The target is a Streptomyces protein containing a pyrroline-5-carboxylate reductase catalytic N-terminal domain.

Target sequence: MAAQSTIGIVGAGEIGRAVADKAVRHGHEVLIGNSRGPETLKAVVEQLGPKARAVTAEEAAQPDLVFLAIPFSAVPDLTSLTDWSGKVVVDTTNQFAAANPWRGRYDVGDLTGSEWVAERLPGARIVKAFNSLFAAFIAADPQHEEGRQVVFYAGDDADAKAAVAALLDQFGFAALDLGGLREGGRLMQLDGPLSARHFLLQDAG

Starting minibinder: MYKLKLKGLTKEDVDKLEDLAEEIGADIYFAPDPSYYKPSSISLYEEDAEENYEKLKELADELREANK

Backbone model:
């Protein structure tokens, strides 16, 4: 899955574009879409290069591996977007009530954010990743003088997690598995202890 | 891409920027600040991004001045 697959990206904000850039630089075809239509993304795909195409959100959701890079509050609009069964879906969202962080947190009850997302995308194999990094850290070279940029991931499907981990490794990140969507999600989700923090993994020598 | 930093603006000021973006049809994207409790910037990427950015920046500059 990580070698030369087509990757769908639903959402063209800073996170979506940073992931798209990484994917293109590592040889993946990228379908990137938003809610306004592909004509609004002409400048975005021009900047990303020829392996990226601007498509509808529905088309961006067709690959077997799809990143969700939209506001958390928009996830319910995606339920009917495609048949999610069996897809690996990377949830990059944070449970803000709206796109503007000042509008507070979306109430997910007893669930973690990604468990809430999973309920709205039936059959998708959700892996939470990238939600705790600003786009600039995703876009930058993961290799720093002091270590390698850590990306945490969490999920309940072992094969989906393995596919995402392989992709993160290909991108050059230090991928660290936090377990399932409940226990790992509570660590990495908005307001969790790892939220809004950036880590470098140091080599032992 | 065009990025409008929100430093010096109140929550109500940012609400006004959102209202303007809706009025002019601007597609805007927020980034949180390091605390994740407030926004740090608004970004624009679409074909009309420069024109829309200038309108939003003009309002933001007026609001910042009023806060002094």
């Amino acid at each position: 899955m990580a070698a030369q697959s087509t990757i769908g990206i639903v959402g063209a904000g800073e996170i979506g574009r940073a992931v798209a850039d990484k994917a293109v630089r590592h040889g993946h075809e990228v379908l990137i879409g938003n809610s306004r239509g592909p004509e609004t993304l002409k400048a975005v795909v021009e900047q990303l290069g020829p392996k990226a195409r601007a498509v509808t959100a529905e088309e961006a959701a067709q690959p077997d591996l799809v990143f969700l890079a939209i506001p958390f509050s928009a996830v319910p609009d995606l339920t009917s977007l495609t048949d999610w069964s069996g897809k690996v879906v990377v949830d990059t969202t944070n449970q803000f009530a709206a796109a503007n962080p000042w509008r507070g947190r979306y109430d997910v009850g007893d669930l973690t954010g990604s468990e809430w997302v999973a309920e709205r995308l039936p059959g998708a194999r959700i892996v939470k990743a990238f939600n705790s990094l600003f786009a600039a850290f995703i876009a930058a070279d993961p290799q720093h003088e002091e270590g390698r940029q850590v990306v945490f991931y969490a999920g309940d499907d072992a094969d989906a997690k393995a596919a995402v981990a392989a992709l993160l490794d290909q991108f050059g990140f230090a991928a660290l598995d936090l377990g399932g969507l409940r226990e790992g999600g509570r660590l990495m989700q908005l307001d969790g202890p790892l939220s809004a923090r950036h880590f470098l993994l140091q080599d032992a020598g | 891409m065009y990025k409008l930093k929100l430093k010096g603006l109140t929550k109500e000021d940012v609400d006004k920027l959102e209202d303007l973006a809706e009025e002019i049809g601007a597609d805007i994207y927020f980034a949180p600040d390091p605390s994740y409790y407030k926004p740090s910037s608004i970004s624009l990427y679409e074909e009309d991004a420069e024109e829309n950015y200038e309108k939003l920046k003009e309002l933001a500059d007026e609001l910042r001045e009023a806060n002094k």

All structures and outcomes here are a model's predictions, and none is measured in the lab.

## Candidate 1

Ser43Glu replaces a binder strand residue that hydrogen-bonds to target Glu14. Predicted affinity falls, and the model cannot place the binder reliably. Repulsion between the two glutamates may contribute in this background.

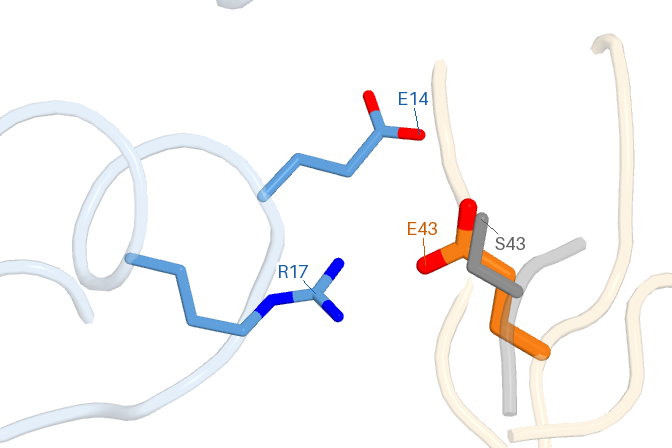
Ser43Glu near target Glu14 and Arg17, with the old side chain gray, the new one orange and target residues blue. In every panel, a dashed line is a polar contact in that particular model; the text follows the consensus of the predictions, so the two can differ.

## Candidate 2

Pro32Ile changes a strand residue grazing target Phe96, Pro101 and Phe134. Tyr45Phe changes a loop residue that rests on target Gly13 and Arg17 and hydrogen-bonds to the latter. Predicted binding is much weaker. With no dependable pose, the loss cannot be assigned to either edit.

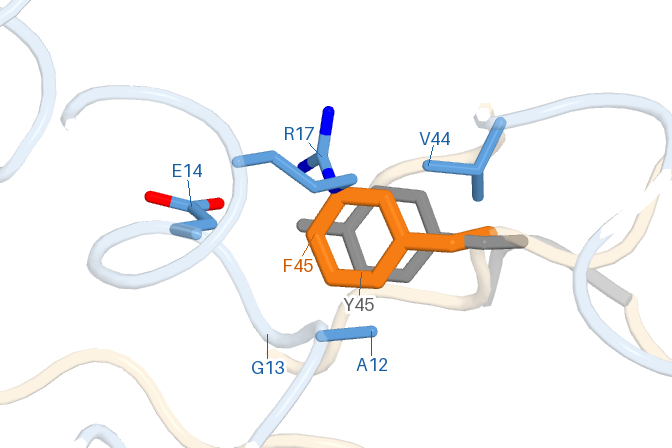
Tyr45Phe laid onto the earlier pose, near target Ala12, Gly13, Arg17 and Val44.

## Candidate 3

Asp15Glu lengthens a helix residue salt-bridged to target Arg103. Tyr36Glu replaces a loop ring lying against target Phe96, Phe134, Leu190 and Ala196. This is a poorer predicted binder, and its placement is uncertain. A charge probably suits that nonpolar patch badly, though the edits are not separated.

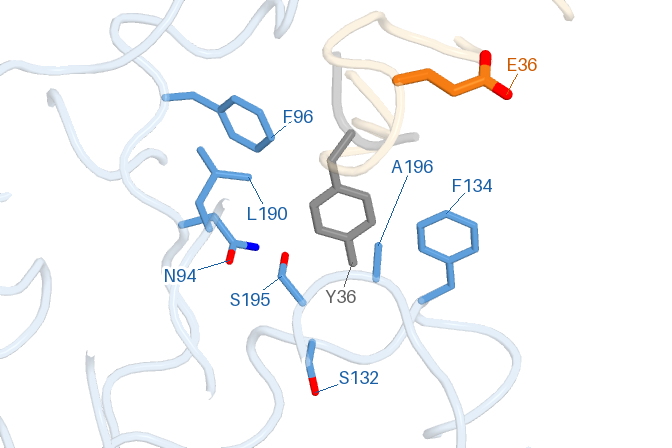
Tyr36Glu laid onto the earlier pose, among target Phe96, Phe134, Leu190 and Ala196.

## Candidate 4

Glu46Phe alters a loop residue in contact with target Thr40. By the model, the candidate is less likely to bind. No reliable pose emerges, but the site may prefer a small or acidic side chain to a ring.

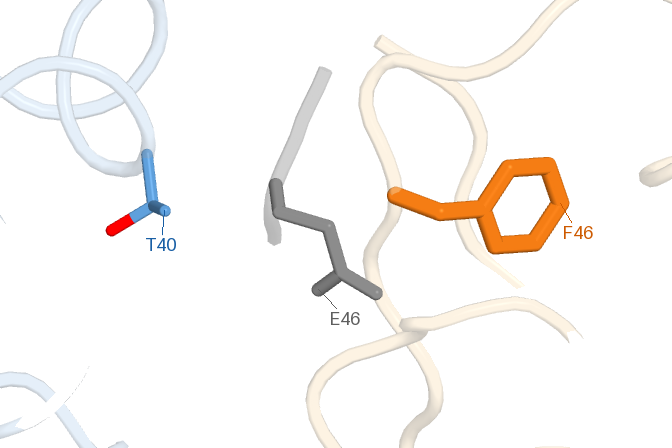
Glu46Phe beside target Thr40.

## Candidate 5

Lys11His changes a residue in the binder's first helix that lies against target Trp102. Predicted affinity falls, and the binding geometry is unresolved. Histidine may lack the reach and flexibility that let lysine cover the indole ring.

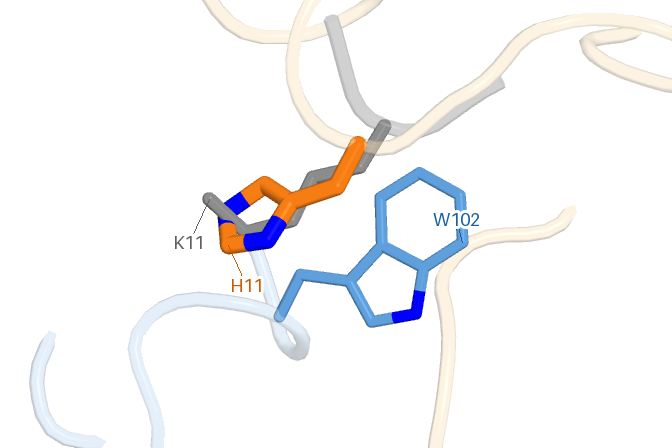
Lys11His beside target Trp102.

## Candidate 6

Tyr36Phe removes the hydroxyl from the ring on the target's nonpolar patch, while Tyr45Asp replaces the ring at target Gly13 and Arg17. Predicted binding is weaker, without a trustworthy pose. Lost aromatic packing at binder position 45 is one possible cause.

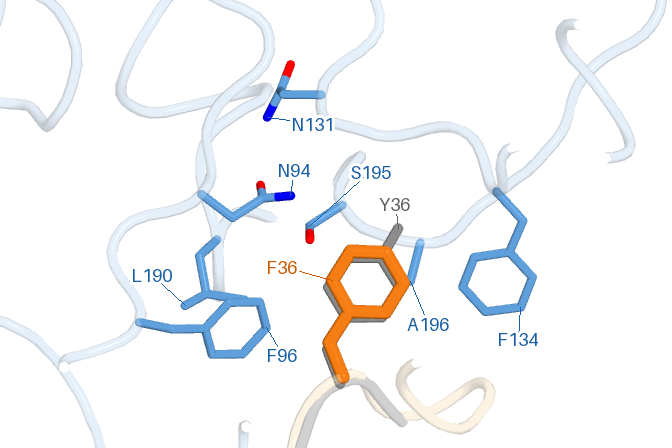
Tyr36Phe near target Phe96, Phe134, Leu190 and Ala196.

## Candidate 7

Tyr36Phe now comes alone, at the residue that covers the nonpolar patch and makes a backbone hydrogen bond to target Arg105. Predicted affinity is essentially unchanged, so the working design remains the starting one. Phenylalanine keeps all these contacts, suggesting that the hydroxyl is dispensable here and that Tyr45Asp drives the previous loss.

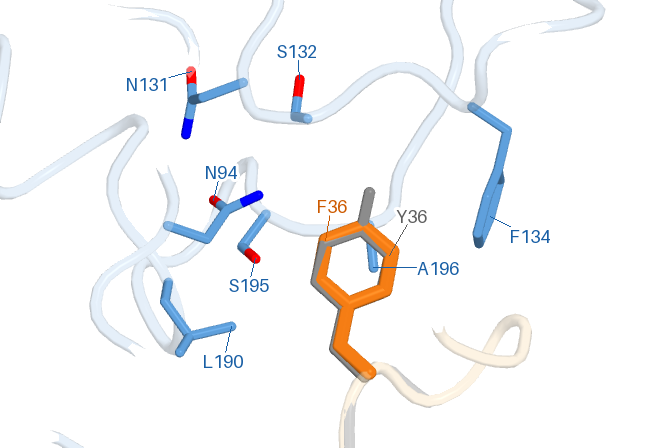
Tyr36Phe near target Ser132, Phe134, Leu190 and Ala196.

## Candidate 8

Glu18His replaces a helix residue hydrogen-bonded to target Asn100 and salt-bridged to Arg103. Tyr37Trp enlarges a loop residue that leans on target Arg105 and hydrogen-bonds to Asp191. The result is a far poorer predicted binder that the model cannot position with confidence. The missing charge, the added bulk or both could be responsible.

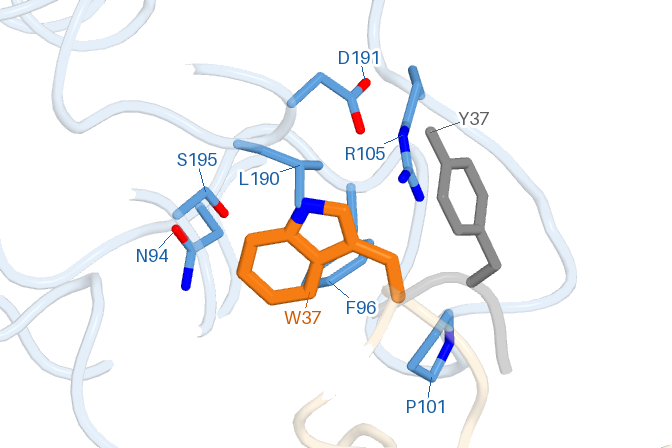
Tyr37Trp laid onto the earlier pose, near target Pro101, Arg105 and Asp191.

## Candidate 9

Pro32Ile, at the proline skimming target Phe96, Pro101 and Phe134, is paired with Tyr37Glu, at the tyrosine touching target Arg105 and Asp191. Predicted affinity rises, and both edits enter the working design.

Ile32 packs against target Phe96 and Pro101, while Glu37 forms a salt bridge with target Arg105. Better nonpolar contact and the new charge pair plausibly outweigh having target Asp191 close to Glu37. Pro32Ile also appears in candidate 2, so its value seems to depend on the accompanying edit.

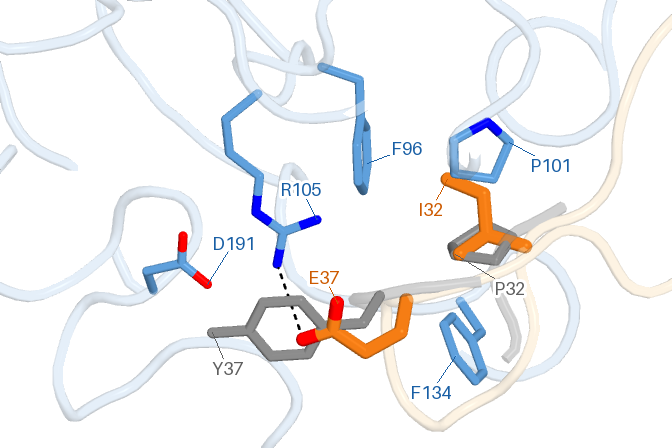
Tyr37Glu and Pro32Ile with target Phe96, Pro101, Arg105, Phe134 and Asp191.

## Candidate 10

Val14Ser changes a helix residue against target Trp102, and Phe30Trp enlarges a strand residue on target Ala99 and Asn100. Predicted binding is stronger, and both edits are kept. Ser14 still touches target Trp102 and hydrogen-bonds to Asn100, while binder Glu18 loses its hydrogen bond to that asparagine. Trp30 meets the same residues as before, perhaps covering them more fully.

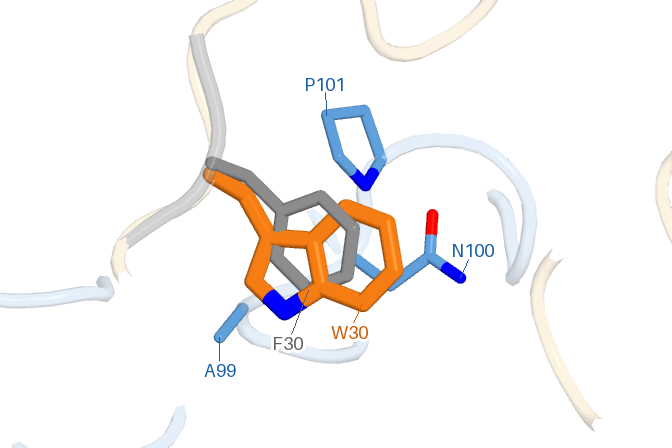
Phe30Trp with target Ala99, Asn100 and Pro101.

## Candidate 11

Trp30Phe restores the smaller ring on target Ala99 and Asn100, and Ala31Thr enlarges its neighbor, which only brushes target Glu14. The model rates this candidate less likely to bind than the working design. Phe30 adds contact with target Pro101 and Thr31 hydrogen-bonds to target Glu14, so the contacts do not explain the decline.

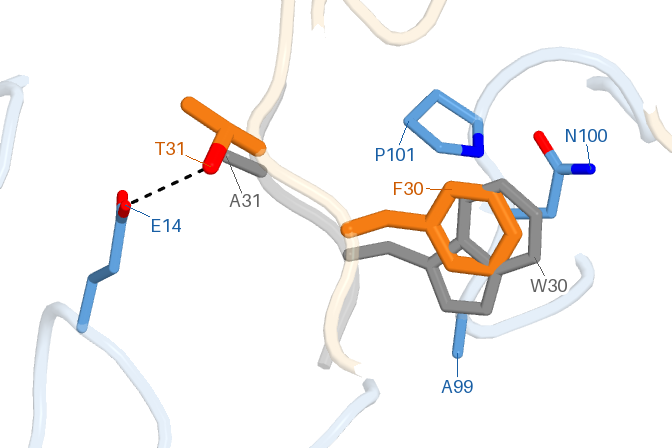
Trp30Phe and Ala31Thr with target Glu14, Ala99, Asn100 and Pro101.

## Candidate 12

Trp30Phe alone shrinks the ring over target Ala99 and Asn100. Predicted affinity falls. Both contacts persist, although binder Ile32 loses touch with target Pro101. This isolated reversal supports tryptophan, whose broader surface may fit this target loop better.

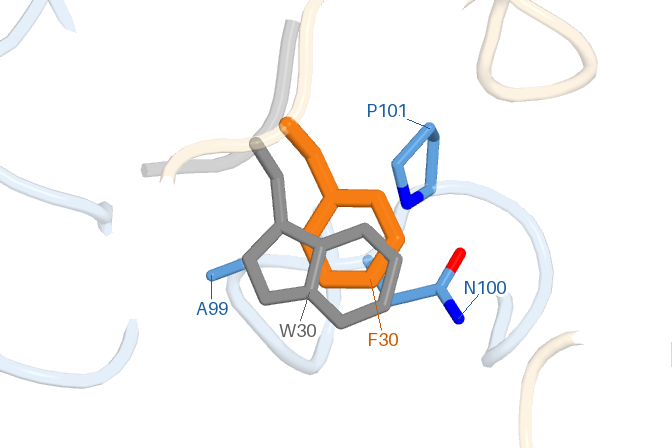
Trp30Phe with target Ala99, Asn100 and Pro101.

## Candidate 13

Glu37Tyr reverts the residue that pairs with target Arg105 and sits near Asp191. Predicted binding is much weaker. The tyrosine only grazes these two residues and target Pro101 and Trp102. The salt bridge therefore appears to be worth considerably more than relief from the neighboring negative charge.

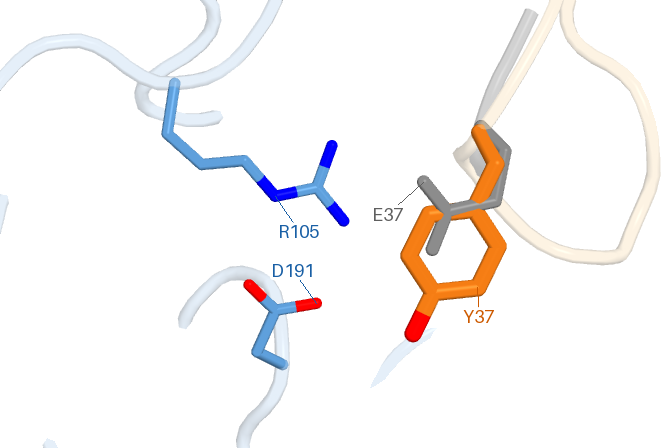
Glu37Tyr with target Arg105 and Asp191.

## Candidate 14

Ala31Thr and Ser43Glu change two strand residues that now make only marginal contact with target Glu14. Predicted affinity holds about level, and neither edit is retained. Thr31 packs against target Glu14, while Glu43 approaches it and forms a salt bridge with target Arg17. Binder Lys3 loses its salt bridge to target Glu14, so gains and losses may cancel.

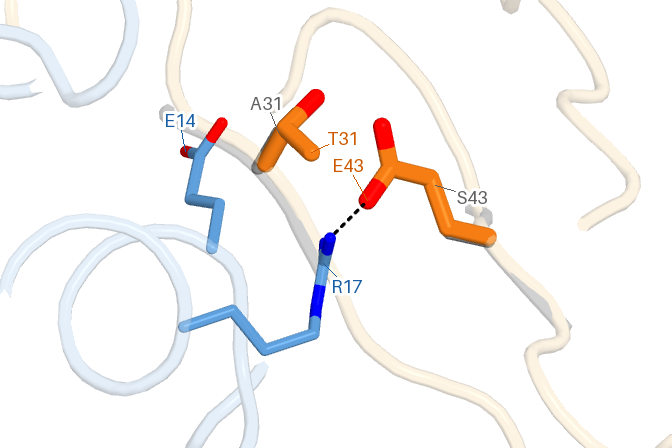
Ser43Glu and Ala31Thr with target Glu14 and Arg17.

## Candidate 15

Leu9Pro and Glu47Lys alter loop residues that scarcely reach target Trp102 and Lys42, respectively. By the model, the candidate is far less likely to bind. Lys47 contacts target Glu39, but the salt bridges from binder Lys3 to target Glu14 and binder Asp15 to target Arg103 disappear. Either proline's backbone constraint or the charge reversal could shift the fit.

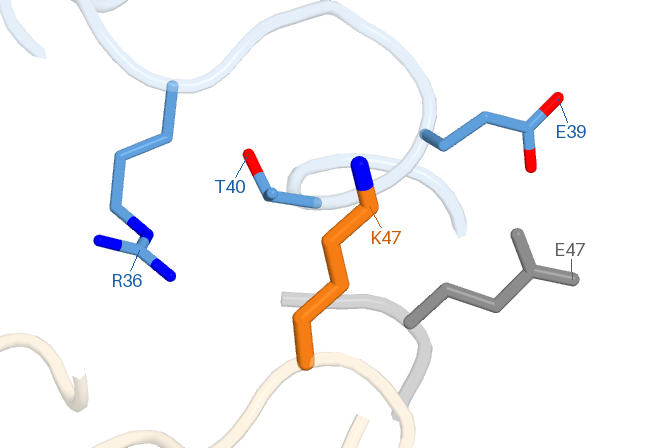
Glu47Lys near target Arg36, Glu39 and Thr40, with the old binder laid onto the new pose.

## Candidate 16

Asp33Glu extends a loop residue at the edge of target Phe134, and Tyr45Arg replaces the ring resting on target Arg17. This is a much poorer predicted binder. Glu33 gains contact with target Phe134 as binder Pro34 loses it, and Arg45 lies against target Arg17. Repulsion between the arginines is a likely contributor, though it is not isolated.

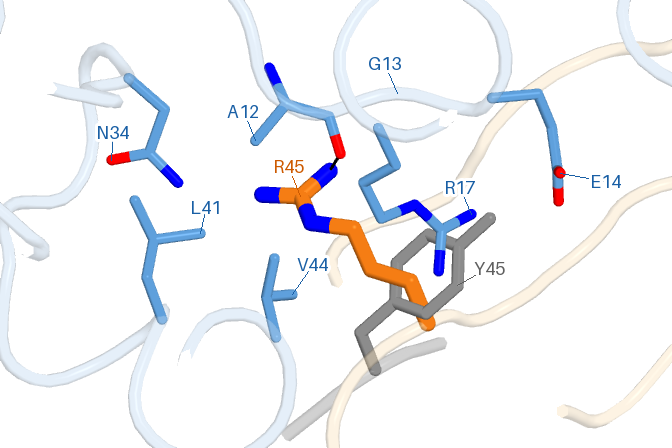
Tyr45Arg near target Ala12, Arg17, Leu41 and Val44.

## Candidate 17

Ser43Glu, at the serine just reaching target Glu14, is combined with Tyr45Phe, at the ring on target Arg17. Predicted affinity rises, and the working design takes both edits.

Glu43 forms a salt bridge with target Arg17 despite the nearby Glu14, and Phe45 settles against target Ala12, Leu41 and Val44. The pair may divide the work, with the acid engaging the arginine and the ring covering nonpolar surface. Neither edit appears in an earlier improvement, so the benefit probably depends on the pairing or the changed background.

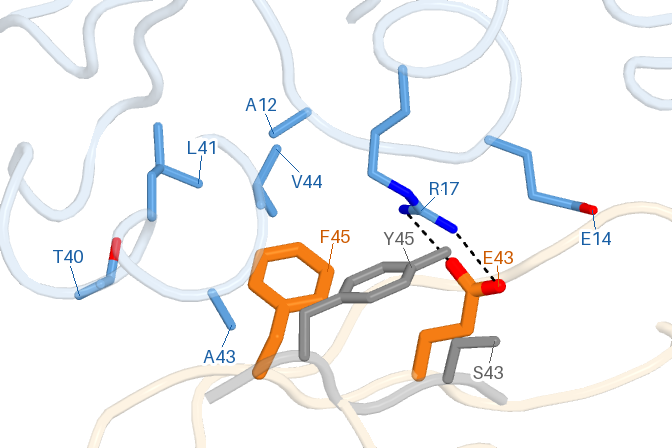
Tyr45Phe and Ser43Glu with target Ala12, Glu14, Arg17, Leu41 and Val44.

## Candidate 18

Glu46Asp shortens a loop residue that by now hardly touches target Thr40. Predicted binding is stronger, and the edit is kept. Asp46 packs against target Thr40, although binder Phe45 loses contact with target Leu41. The shorter acid may seat more closely, consistent with the poorer prediction for phenylalanine here.

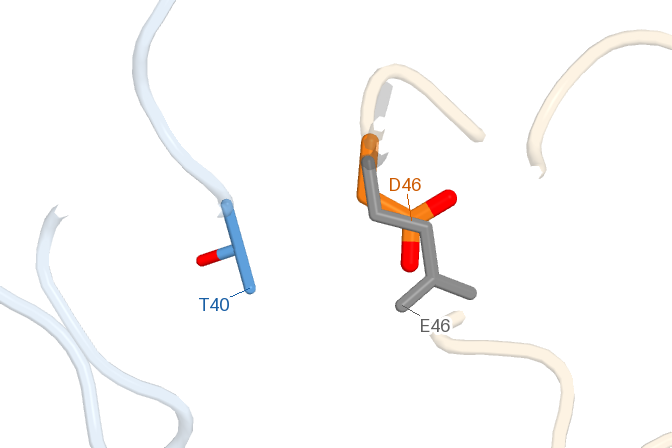
Glu46Asp beside target Thr40.

## Final design and target preferences

Candidate 18 is the best design overall, carrying Val14Ser, Phe30Trp, Pro32Ile, Tyr37Glu, Ser43Glu, Tyr45Phe and Glu46Asp. It is a far better predicted binder than the starting design, and its interface is modelled with confidence.

Final sequence: MYKLKLKGLTKEDSDKLEDLAEEIGADIYWAIDPSYEKPSSIELFDEDAEENYEKLKELADELREANK

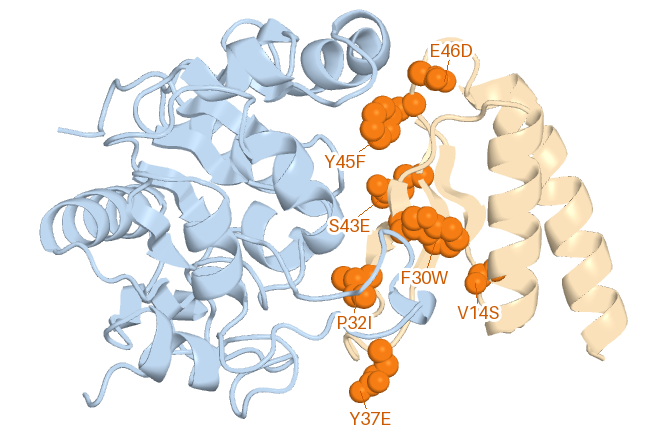
The final complex, with the target pale blue, the binder pale orange and side chains that differ from the start as orange spheres.

The predictions favor acidic binder residues facing the target's arginines. The clearest case is Glu37 opposite target Arg105. Binder Asp15 and Glu18 also pair with target Arg103, Asp27 with target Arg36, and Glu43 with target Arg17, although the benefit of Glu43 depends on context.

Between these charges, the predictions favor well-fitted packing. Single edits support Trp30 on target Ala99 and Asn100, Lys11 on target Trp102, and a short acid at position 46 beside target Thr40. Either tyrosine or phenylalanine serves at position 36, near target Leu190 and Ala196. Support comes only from paired edits for Ile32 on target Phe96, Pro101 and Phe134, Ser14 at target Asn100, and Phe45 on target Ala12 and Val44.

The predictions disfavor histidine at binder position 11, phenylalanine in place of Trp30, and aromatic rings at 37 or 46. Charged residues at 36 or 45 also appear best avoided, though they are tested only alongside other edits.